The target was the Cu(I)/Ag(I) efflux system protein CusF from Pseudomonadaceae.

Target sequence: MNLAHFALATVLLLPTAQAAETATTPAVNQQPTVQTASVTGTVQKLMPEKNRIVIAHGPVPALGWPAMTMGFKATPAQIASLAPGDRIAFEFRSTGMRSTILRIEKR

Starting antibody Fv, with each chain numbered sequentially: VH: EVQLVQSGAEVKKPGSSVKVSCKASGGTLSDSVVSWVRQAPGQGLEWMGAIDTLVNTANYAQKFQGRVTITADESTSTAYMELSSLRSEDTAVYYCARLSLEDDGVFYWGQGTLVTVSS VL: NFMLTQPHSVSESPGKTVTISCTRSSGSFFSNYVQWYQQRPGSAPTTVIYEVTKRPSGVPDRFSGSIDSSSNSASLTISGLKTEDEADYYCQSILVRTLALIFGGGTKLTVL

Predicted complex (target, then binder):
Amino acid sequence: MNLAHFALATVLLLPTAQAAETATTPAVNQQPTVQTASVTGTVQKLMPEKNRIVIAHGPVPALGWPAMTMGFKATPAQIASLAPGDRIAFEFRSTGMRSTILRIEKR
Amino acid sequence: EVQLVQSGAEVKKPGSSVKVSCKASGGTLSDSVVSWVRQAPGQGLEWMGAIDTLVNTANYAQKFQGRVTITADESTSTAYMELSSLRSEDTAVYYCARLSLEDDGVFYWGQGTLVTVSS
Amino acid sequence: NFMLTQPHSVSESPGKTVTISCTRSSGSFFSNYVQWYQQRPGSAPTTVIYEVTKRPSGVPDRFSGSIDSSSNSASLTISGLKTEDEADYYCQSILVRTLALIFGGGTKLTVL
């Protein structure tokens, strides 16, 4: 946690430091991070040959996502259990451009 | 690995249009996001728009809305970007970049197309 | 919309390590989508890091990527610098709703 003088140095956030910075820094080791989230939605389209489900889902605040319609990678078994118009609750993981269903339940 | 081959350089007059092609070789453009990115001389990368070929939907940067049209022809594995009402500040190298929604999350870039707009 | 800010230039000696920062101007960084591109003069960009930390085939493991939530930034780290690493480097993220690619301004890496 930052020291008291960091709190005093809010103005020291003068960190124009990002401009013209020559940096040799300690390595920041960050394990690959995949965001997971849960949401409800309605199945719009099934694309079994592509292993995809197109879902109109509600907001996902944990990822900063509004309600929207997007494609999710899914297994053949998951796809086979669904029909367009089904209301679902699901958990997924995402890399932003590509999202994969982890668990899915009809409601 | 899909290779992207773009059409050749063009010299255009202000007020005209240009249409740049981007052909996938060794693969297809189906189930892909194809983005168009330009780079003016000495400048950085600027996104113009993209087409999602899975759902056949294009989206454009607000700066280019109304002047740019992005399409894809699945039968020839070719994407197109057309920019109209050209101005001298549109002089740039225009790149296509493709990401497969089926494969890895890597954007692979075309070689670039220089478009020069001069009076 | 948000902007990504990179230092204009960085330099370091062969064999050393450099870190190039990429700071997001507003809203939390979407930690699952950061790409890094290398562009040598006269050439198209090539991807050196995708999806925050992953390397495409053929990119050496001395290239690594990370995100630091507390500073709302991403970083590209290149260890064991070689003269061939001299290039422009761009970070990129997305607006998920529109698939809009947001690029940083680019960083010129000089290997002295």

Every structure and every verdict on binding here came from computation rather than experiment.

The first mutant carried heavy-chain G105W in CDR-H3, where the glycine had only grazed the target's R98. It underperformed the starting design in silico, so that design remained the parent. The mutant could not be placed reliably on the target, which left the cause open, though the loop may have needed glycine's flexibility or lacked room for an indole.

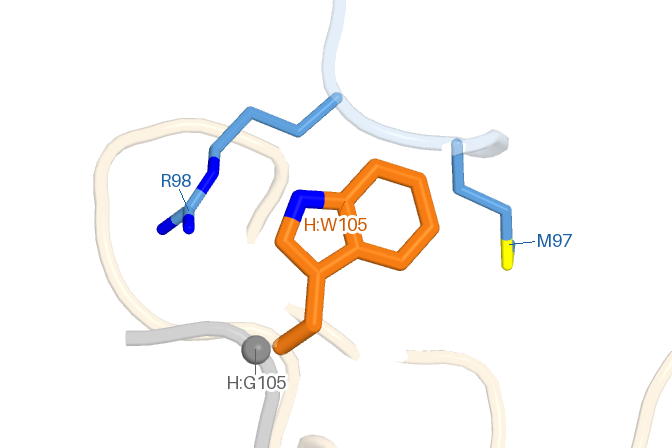
Heavy-chain G105W near target M97 and R98, with the old side chain in gray, the new one in orange and the target's residues in blue. Throughout, dashed lines are the polar contacts of just the one model drawn; the text counts only contacts that most of the models share.

Light-chain F30T replaced a CDR-L1 phenylalanine that lay against the target's L63 and W65. Predicted affinity hardly moved, and the swap was not kept. The threonine found no lasting partner, the Fv shifted, and light-chain I94 came away from target G96. The aromatic contact was apparently dispensable.

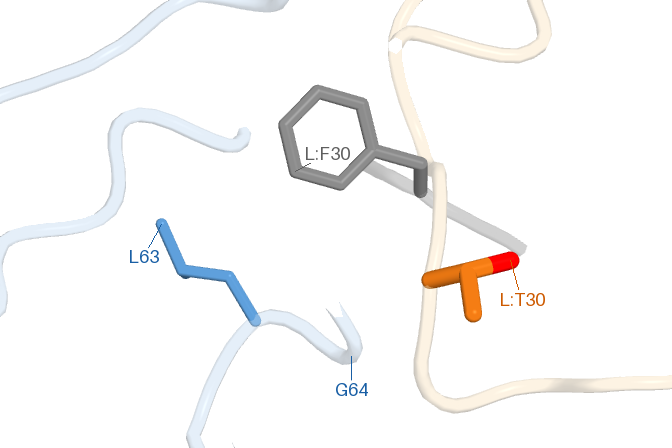
Light-chain F30T with target L63 and G64, the parent overlaid on the new pose.

In light-chain E51I/V96Q, the CDR-L2 glutamate had rested on target T95 and formed a salt bridge with R98, while the CDR-L3 valine had leaned on target W65 and M68. The pair was expected to hurt binding and was dropped. No dependable model of the complex emerged. Losing a charge pair and putting an amide on a nonpolar patch were both plausible costs, but they could not be separated.

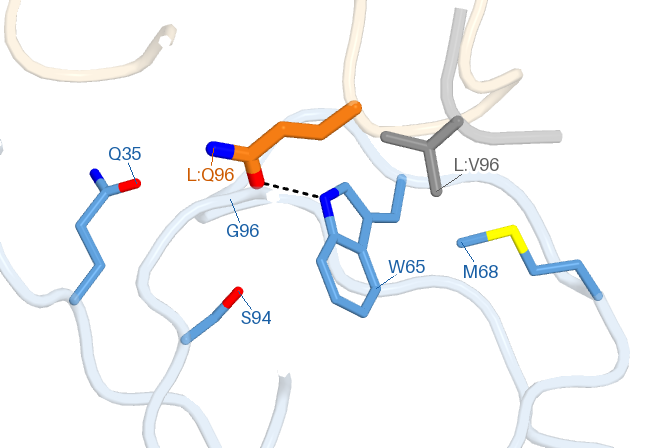
Light-chain V96Q with target Q35, W65, M68, S94 and G96.

Light-chain F30T/I94D again removed the ring from target L63 and W65, and also replaced a CDR-L3 isoleucine that touched target G96 and M97. This mutant was predicted to bind more tightly and became the parent. In the shifted complex, light-chain T30 made a backbone hydrogen bond to target Q35, which light-chain S31 released, and light-chain D94 stayed against target M97. Light-chain Y33 left target M97 and met P32, while heavy-chain D31 moved its salt bridge from target K50 to R52. Since F30T alone had been neutral, the gain probably required I94D, by itself or together with the threonine, and may have reflected the reseating of the whole Fv.

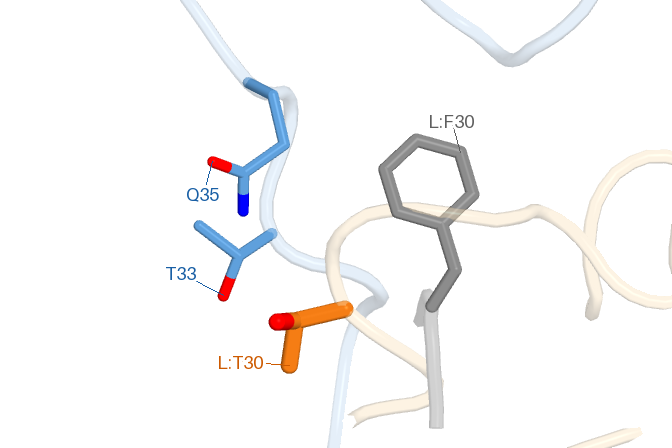
Light-chain F30T with target T33 and Q35, the previous parent overlaid on the new pose.

Next, light-chain Y33V shrank the CDR-L1 tyrosine that now sat on the target's P32 and T95. Predicted affinity increased, and the swap was carried forward. The valine fitted against target T95 and G96, and light-chain E51 gained contact with that same threonine. A compact, branched side chain probably let the light chain settle closer to this stretch of the target.

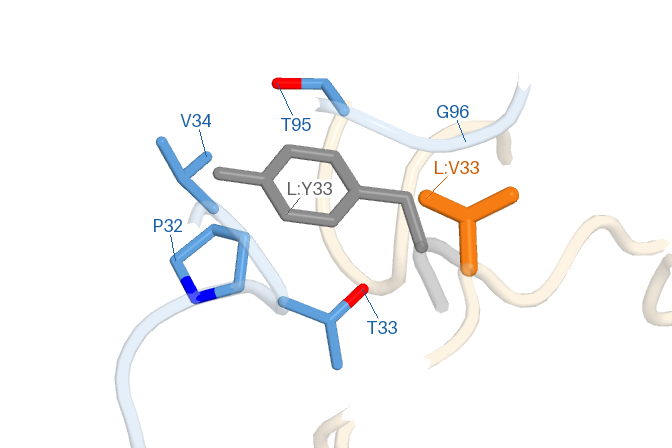
Light-chain Y33V among target P32, T33, V34, T95 and G96.

Heavy-chain S30D put an acid in CDR-H1, where the serine had just brushed target K50. The mutant outperformed its parent in silico and took its place. The aspartate formed a salt bridge with that lysine, the likely source of the gain. With heavy-chain D31 already turned toward target R52, each of these neighboring basic residues now had its own carboxylate.

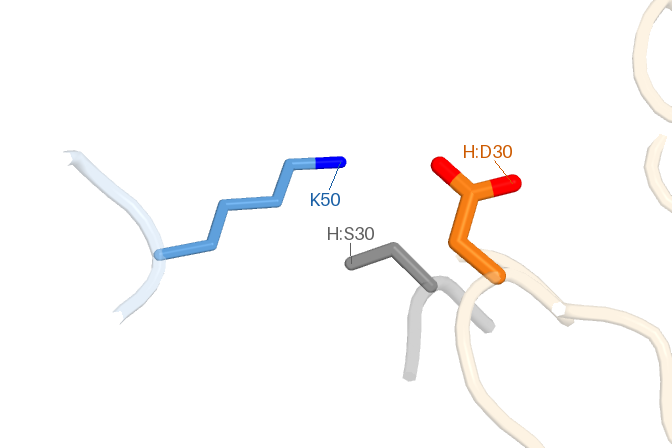
Heavy-chain S30D beside target K50.

Heavy-chain D30G then removed the side chain that paired with target K50. Predicted affinity decreased sharply, so the aspartate stayed. Glycine held no consistent contact with the target. Aspartate thus ranked above both serine and glycine, as one would expect if the charge pair mattered, and glycine may also have loosened the loop.

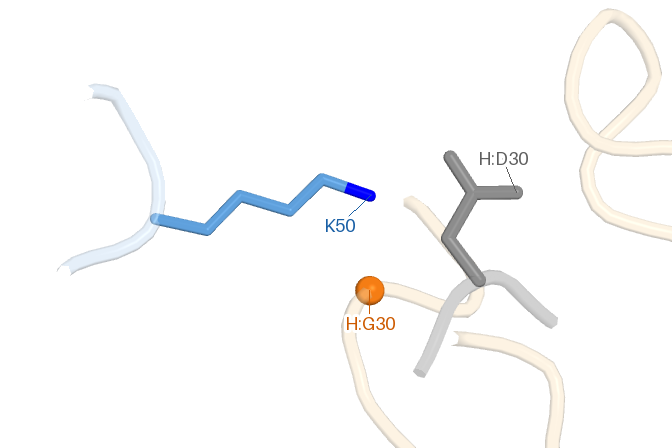
Heavy-chain D30G beside target K50.

Light-chain D94E/R97P altered CDR-L3 where the aspartate had touched target M97 and the arginine target P66. The mutant was predicted to bind about as well as the parent, which was retained. With the Fv repositioned, the glutamate lay on target G96 and M97 and hydrogen-bonded to the methionine's backbone, while the proline met target W65, P66 and M68. Heavy-chain F107 also reached target M97. The added contacts did not explain the flat result, although strain from proline in the loop might have offset them.

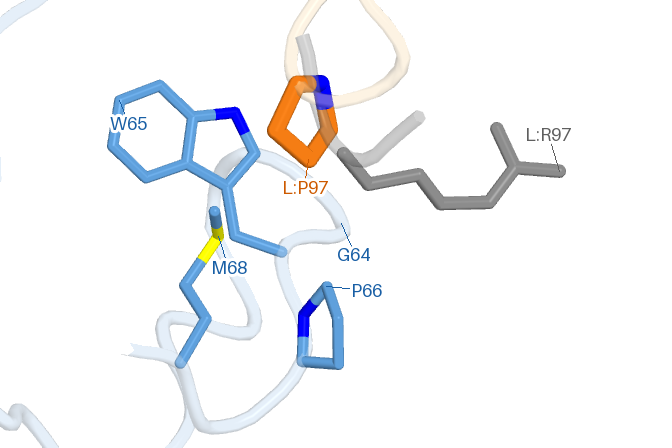
Light-chain R97P with target G64, W65, P66 and M68.

Heavy-chain L54F enlarged a CDR-H2 leucine nestled against the target's M47 and V54. The swap was predicted to diminish binding greatly and was discarded. The ring kept those partners and reached target R52 and G71, but the Fv moved. Heavy-chain D31 switched from target R52 back to K50, heavy-chain L101 left target M97 for R52, and light-chain V96 also lost the methionine. Extra bulk here seemed to lever other loops off their partners.

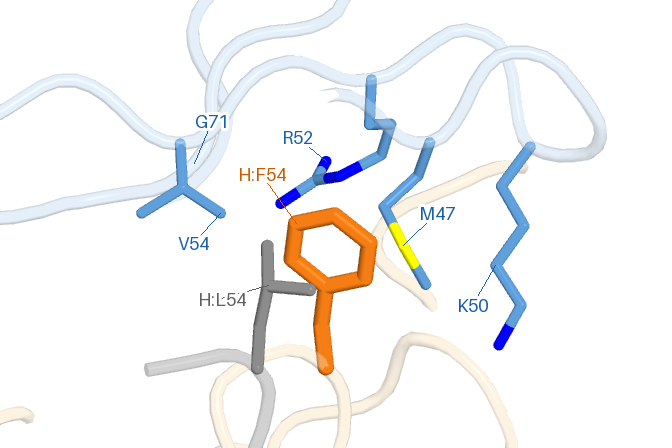
Heavy-chain L54F with target M47, K50, R52, V54 and G71.

Light-chain V96D introduced a charge where the valine had covered the target's W65, G96 and M97. This mutant was predicted to bind far more weakly, and the valine remained. The aspartate made no stable contact in the altered pose. Although light-chain R97 picked up target W65 and M68, light-chain V33, E51 and L99 lost their packing against target G96, T95 and M97, respectively. Stripping water from a carboxylate to bury it on this nonpolar surface was probably too costly.

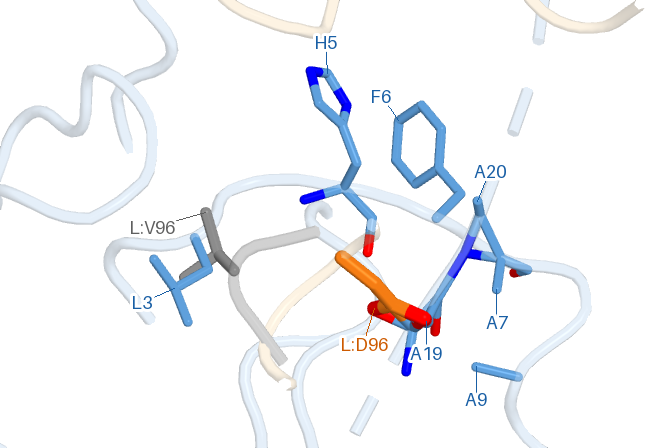
Light-chain V96D with target L3, H5, F6, A7, A9, A19 and A20, the parent overlaid on the new pose.

Heavy-chain D31H/L101D replaced both the aspartate paired with target R52 and a CDR-H3 leucine resting on target M97. It underperformed badly in silico and was set aside. The histidine lay against target M47 and K50, and the new aspartate only skimmed target R52 and R98. As the Fv shifted, that R98 traded its bonds to heavy-chain D103 and light-chain E51 for bonds to heavy-chain S100 and D104, and heavy-chain V33 lost target M97. The broken charge pair at target R52 and the thinner cover over the methionine could both have contributed, so neither swap could be blamed alone.

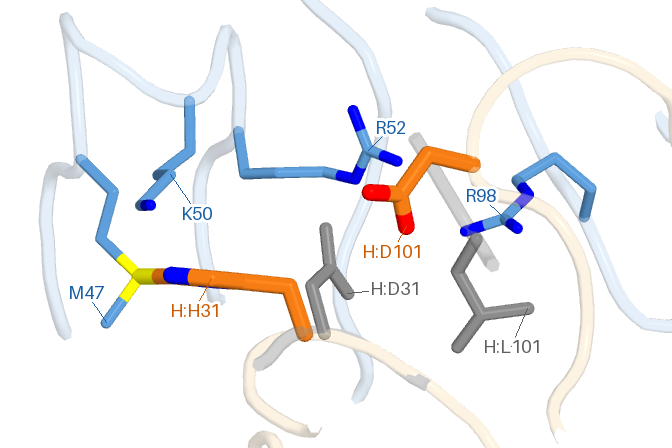
Heavy-chain D31H/L101D with target M47, K50, R52 and R98, the parent overlaid on the new pose.

Light-chain V33L lengthened the side chain that sat on target T95 and G96. Predicted affinity decreased, and the parent kept its valine. Leucine preserved those contacts and added target T33, but the binding pose changed. With valine ahead of both leucine and tyrosine, this position appeared to suit a small side chain.

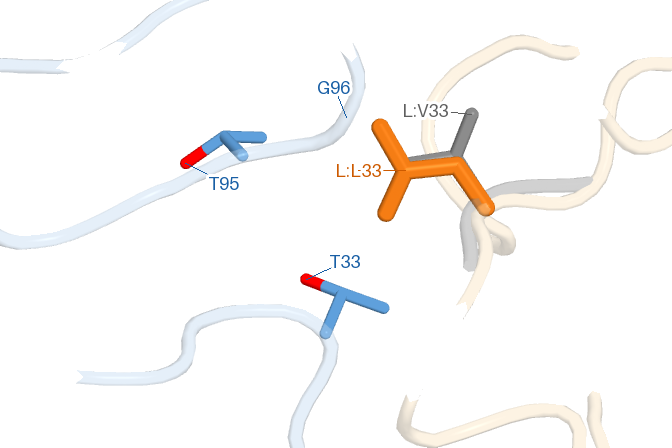
Light-chain V33L with target T33, T95 and G96, the parent overlaid on the new pose.

The next mutant was heavy-chain E102G/light-chain D94Q. The glutamate had made only glancing contact with target K50 and K73, and the aspartate had lain against target M97. Together the swaps were expected to hurt, and neither was kept. The glycine grazed target R52 and the glutamine still touched the methionine, but the Fv moved and light-chain V33 and V96 lost target G96 and M97, respectively. That looser packing may have been the cost, whichever swap caused it.

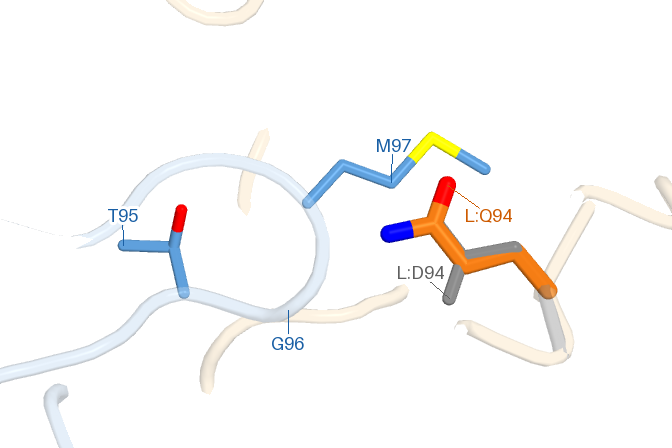
Light-chain D94Q with target T95, G96 and M97, the parent overlaid on the new pose.

Heavy-chain L101W put an indole in place of the leucine on target M97. In silico the mutant ran about level with the parent, so leucine stayed. The tryptophan held on to the methionine and extended to target R98. The site seemed to have room for a larger hydrophobic group without rewarding it.

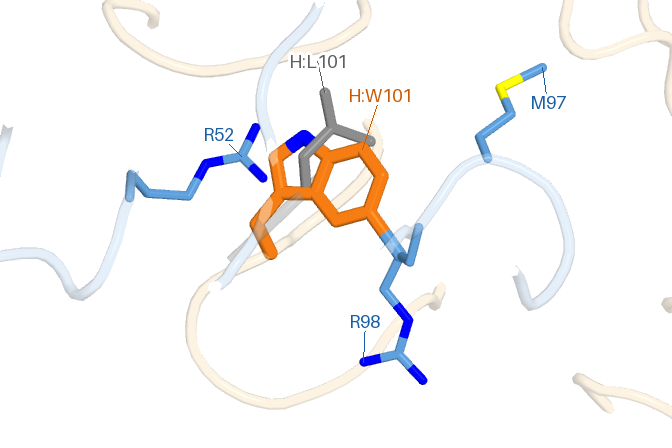
Heavy-chain L101W with target R52, M97 and R98.

In CDR-H2, heavy-chain V55E replaced a valine that leaned on target T69. The swap was predicted to diminish binding severely and went no further. The glutamate touched target V54 and hydrogen-bonded to the backbone of target G71. In the displaced Fv, heavy-chain L54 slid from target V54 to R52, and heavy-chain D31 left that arginine for target K50. The new hydrogen bond probably could not repay the disruption of its neighbors.

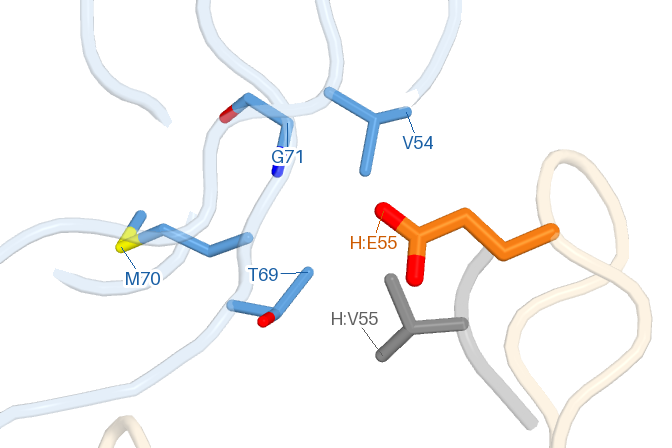
Heavy-chain V55E with target V54, T69, M70 and G71.

Heavy-chain L54Y/light-chain V52Q changed the leucine on target M47 and V54 along with a CDR-L2 valine on target T33. Predicted affinity decreased steeply, and the parent stood. The modelled complex was too uncertain for its contacts to be read. The earlier phenylalanine result made the tyrosine ring a reasonable suspect, but the glutamine could have contributed too.

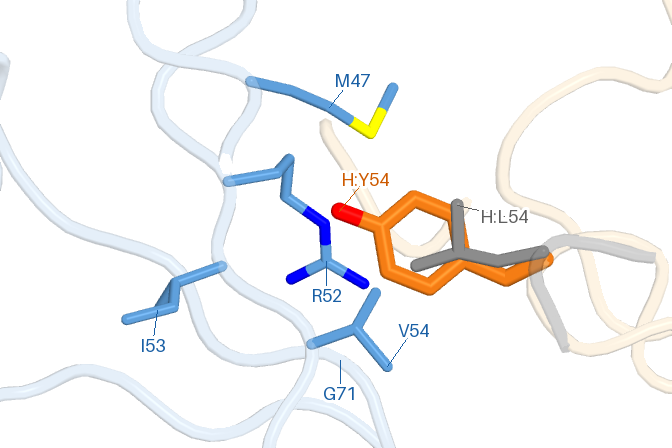
Heavy-chain L54Y with target M47, R52, I53, V54 and G71, the mutant overlaid on the parent's pose.

Heavy-chain S100Y added a ring to CDR-H3, where the serine had scarcely reached target R98. It was expected neither to help nor to hurt, and was not adopted. The tyrosine had no settled contact with the target. The pose shifted, giving heavy-chain E102 a salt bridge to target R52 while light-chain V96 lost target G96, and these changes may have roughly cancelled.

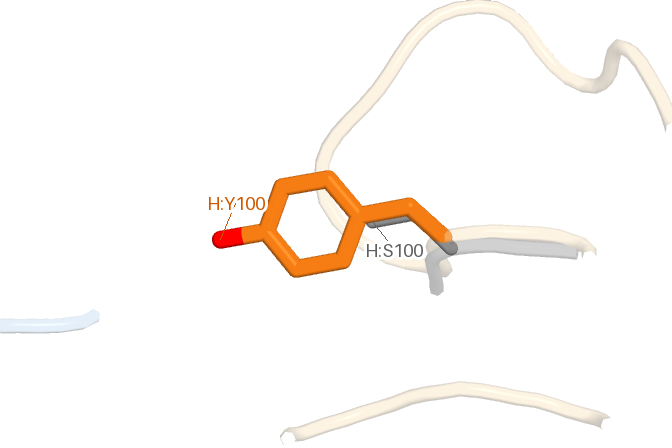
Heavy-chain S100Y, with no target residue near enough to be drawn.

Heavy-chain V33E placed an acid where a CDR-H1 valine had pressed on target M97. The mutant was predicted to bind much more weakly and was rejected. The glutamate hardly touched the methionine. As the Fv moved, heavy-chain L101 gained a backbone hydrogen bond to target R52, but light-chain E51 lost target T95 and light-chain V96 lost target G96 and M97. A charge at this spot likely disrupted the hydrophobic enclosure that the two chains formed around the methionine.

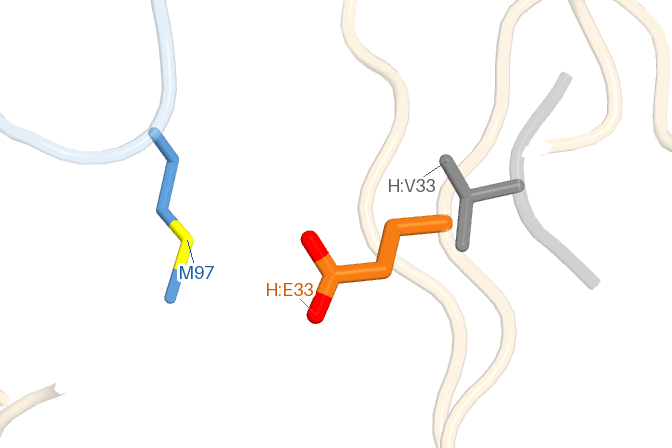
Heavy-chain V33E beside target M97.

The best design overall combined heavy-chain S30D with light-chain F30T/Y33V/I94D. It was predicted to bind far more tightly than the starting Fv, and its interface was modelled with confidence.

Its sequence: VH: EVQLVQSGAEVKKPGSSVKVSCKASGGTLDDSVVSWVRQAPGQGLEWMGAIDTLVNTANYAQKFQGRVTITADESTSTAYMELSSLRSEDTAVYYCARLSLEDDGVFYWGQGTLVTVSS VL: NFMLTQPHSVSESPGKTVTISCTRSSGSFTSNVVQWYQQRPGSAPTTVIYEVTKRPSGVPDRFSGSIDSSSNSASLTISGLKTEDEADYYCQSDLVRTLALIFGGGTKLTVL

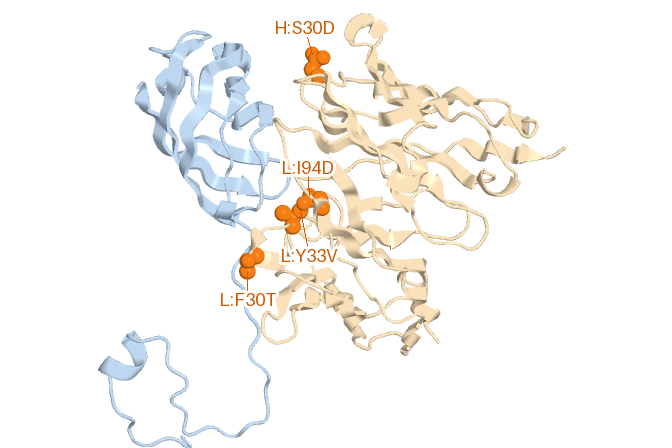
The whole final complex, with the target in pale blue, the Fv in pale orange and the side chains that differ from the start as orange spheres.

The predictions favored a largely hydrophobic cradle for the target's M97, built from heavy-chain V33, L99 and L101 and light-chain V96 and L99. An acid at heavy-chain 33 or light-chain 96 was heavily penalized, whereas heavy-chain 101 accepted either leucine or tryptophan. Light-chain D94 was the exception to this nonpolar lining, though it was only examined alongside light-chain T30. Next to the cradle, target T95 and G96 were better matched by a compact valine at light-chain 33 than by leucine or tyrosine.

Around that core, the models favored acids facing the target's basic residues: heavy-chain D30 for K50, heavy-chain D31 for R52 and light-chain E51 for R98. The evidence was cleanest for heavy-chain D30, since the other two were changed only in double mutants. In CDR-H2 they preferred modest aliphatic side chains, with heavy-chain L54 on target M47 and V54 and heavy-chain V55 on target T69, and disfavored an aromatic ring at the former position or an acid at the latter. Extra bulk or extra contacts did not by themselves raise predicted affinity, and swaps that drew light-chain V96 away from target M97 consistently lowered it.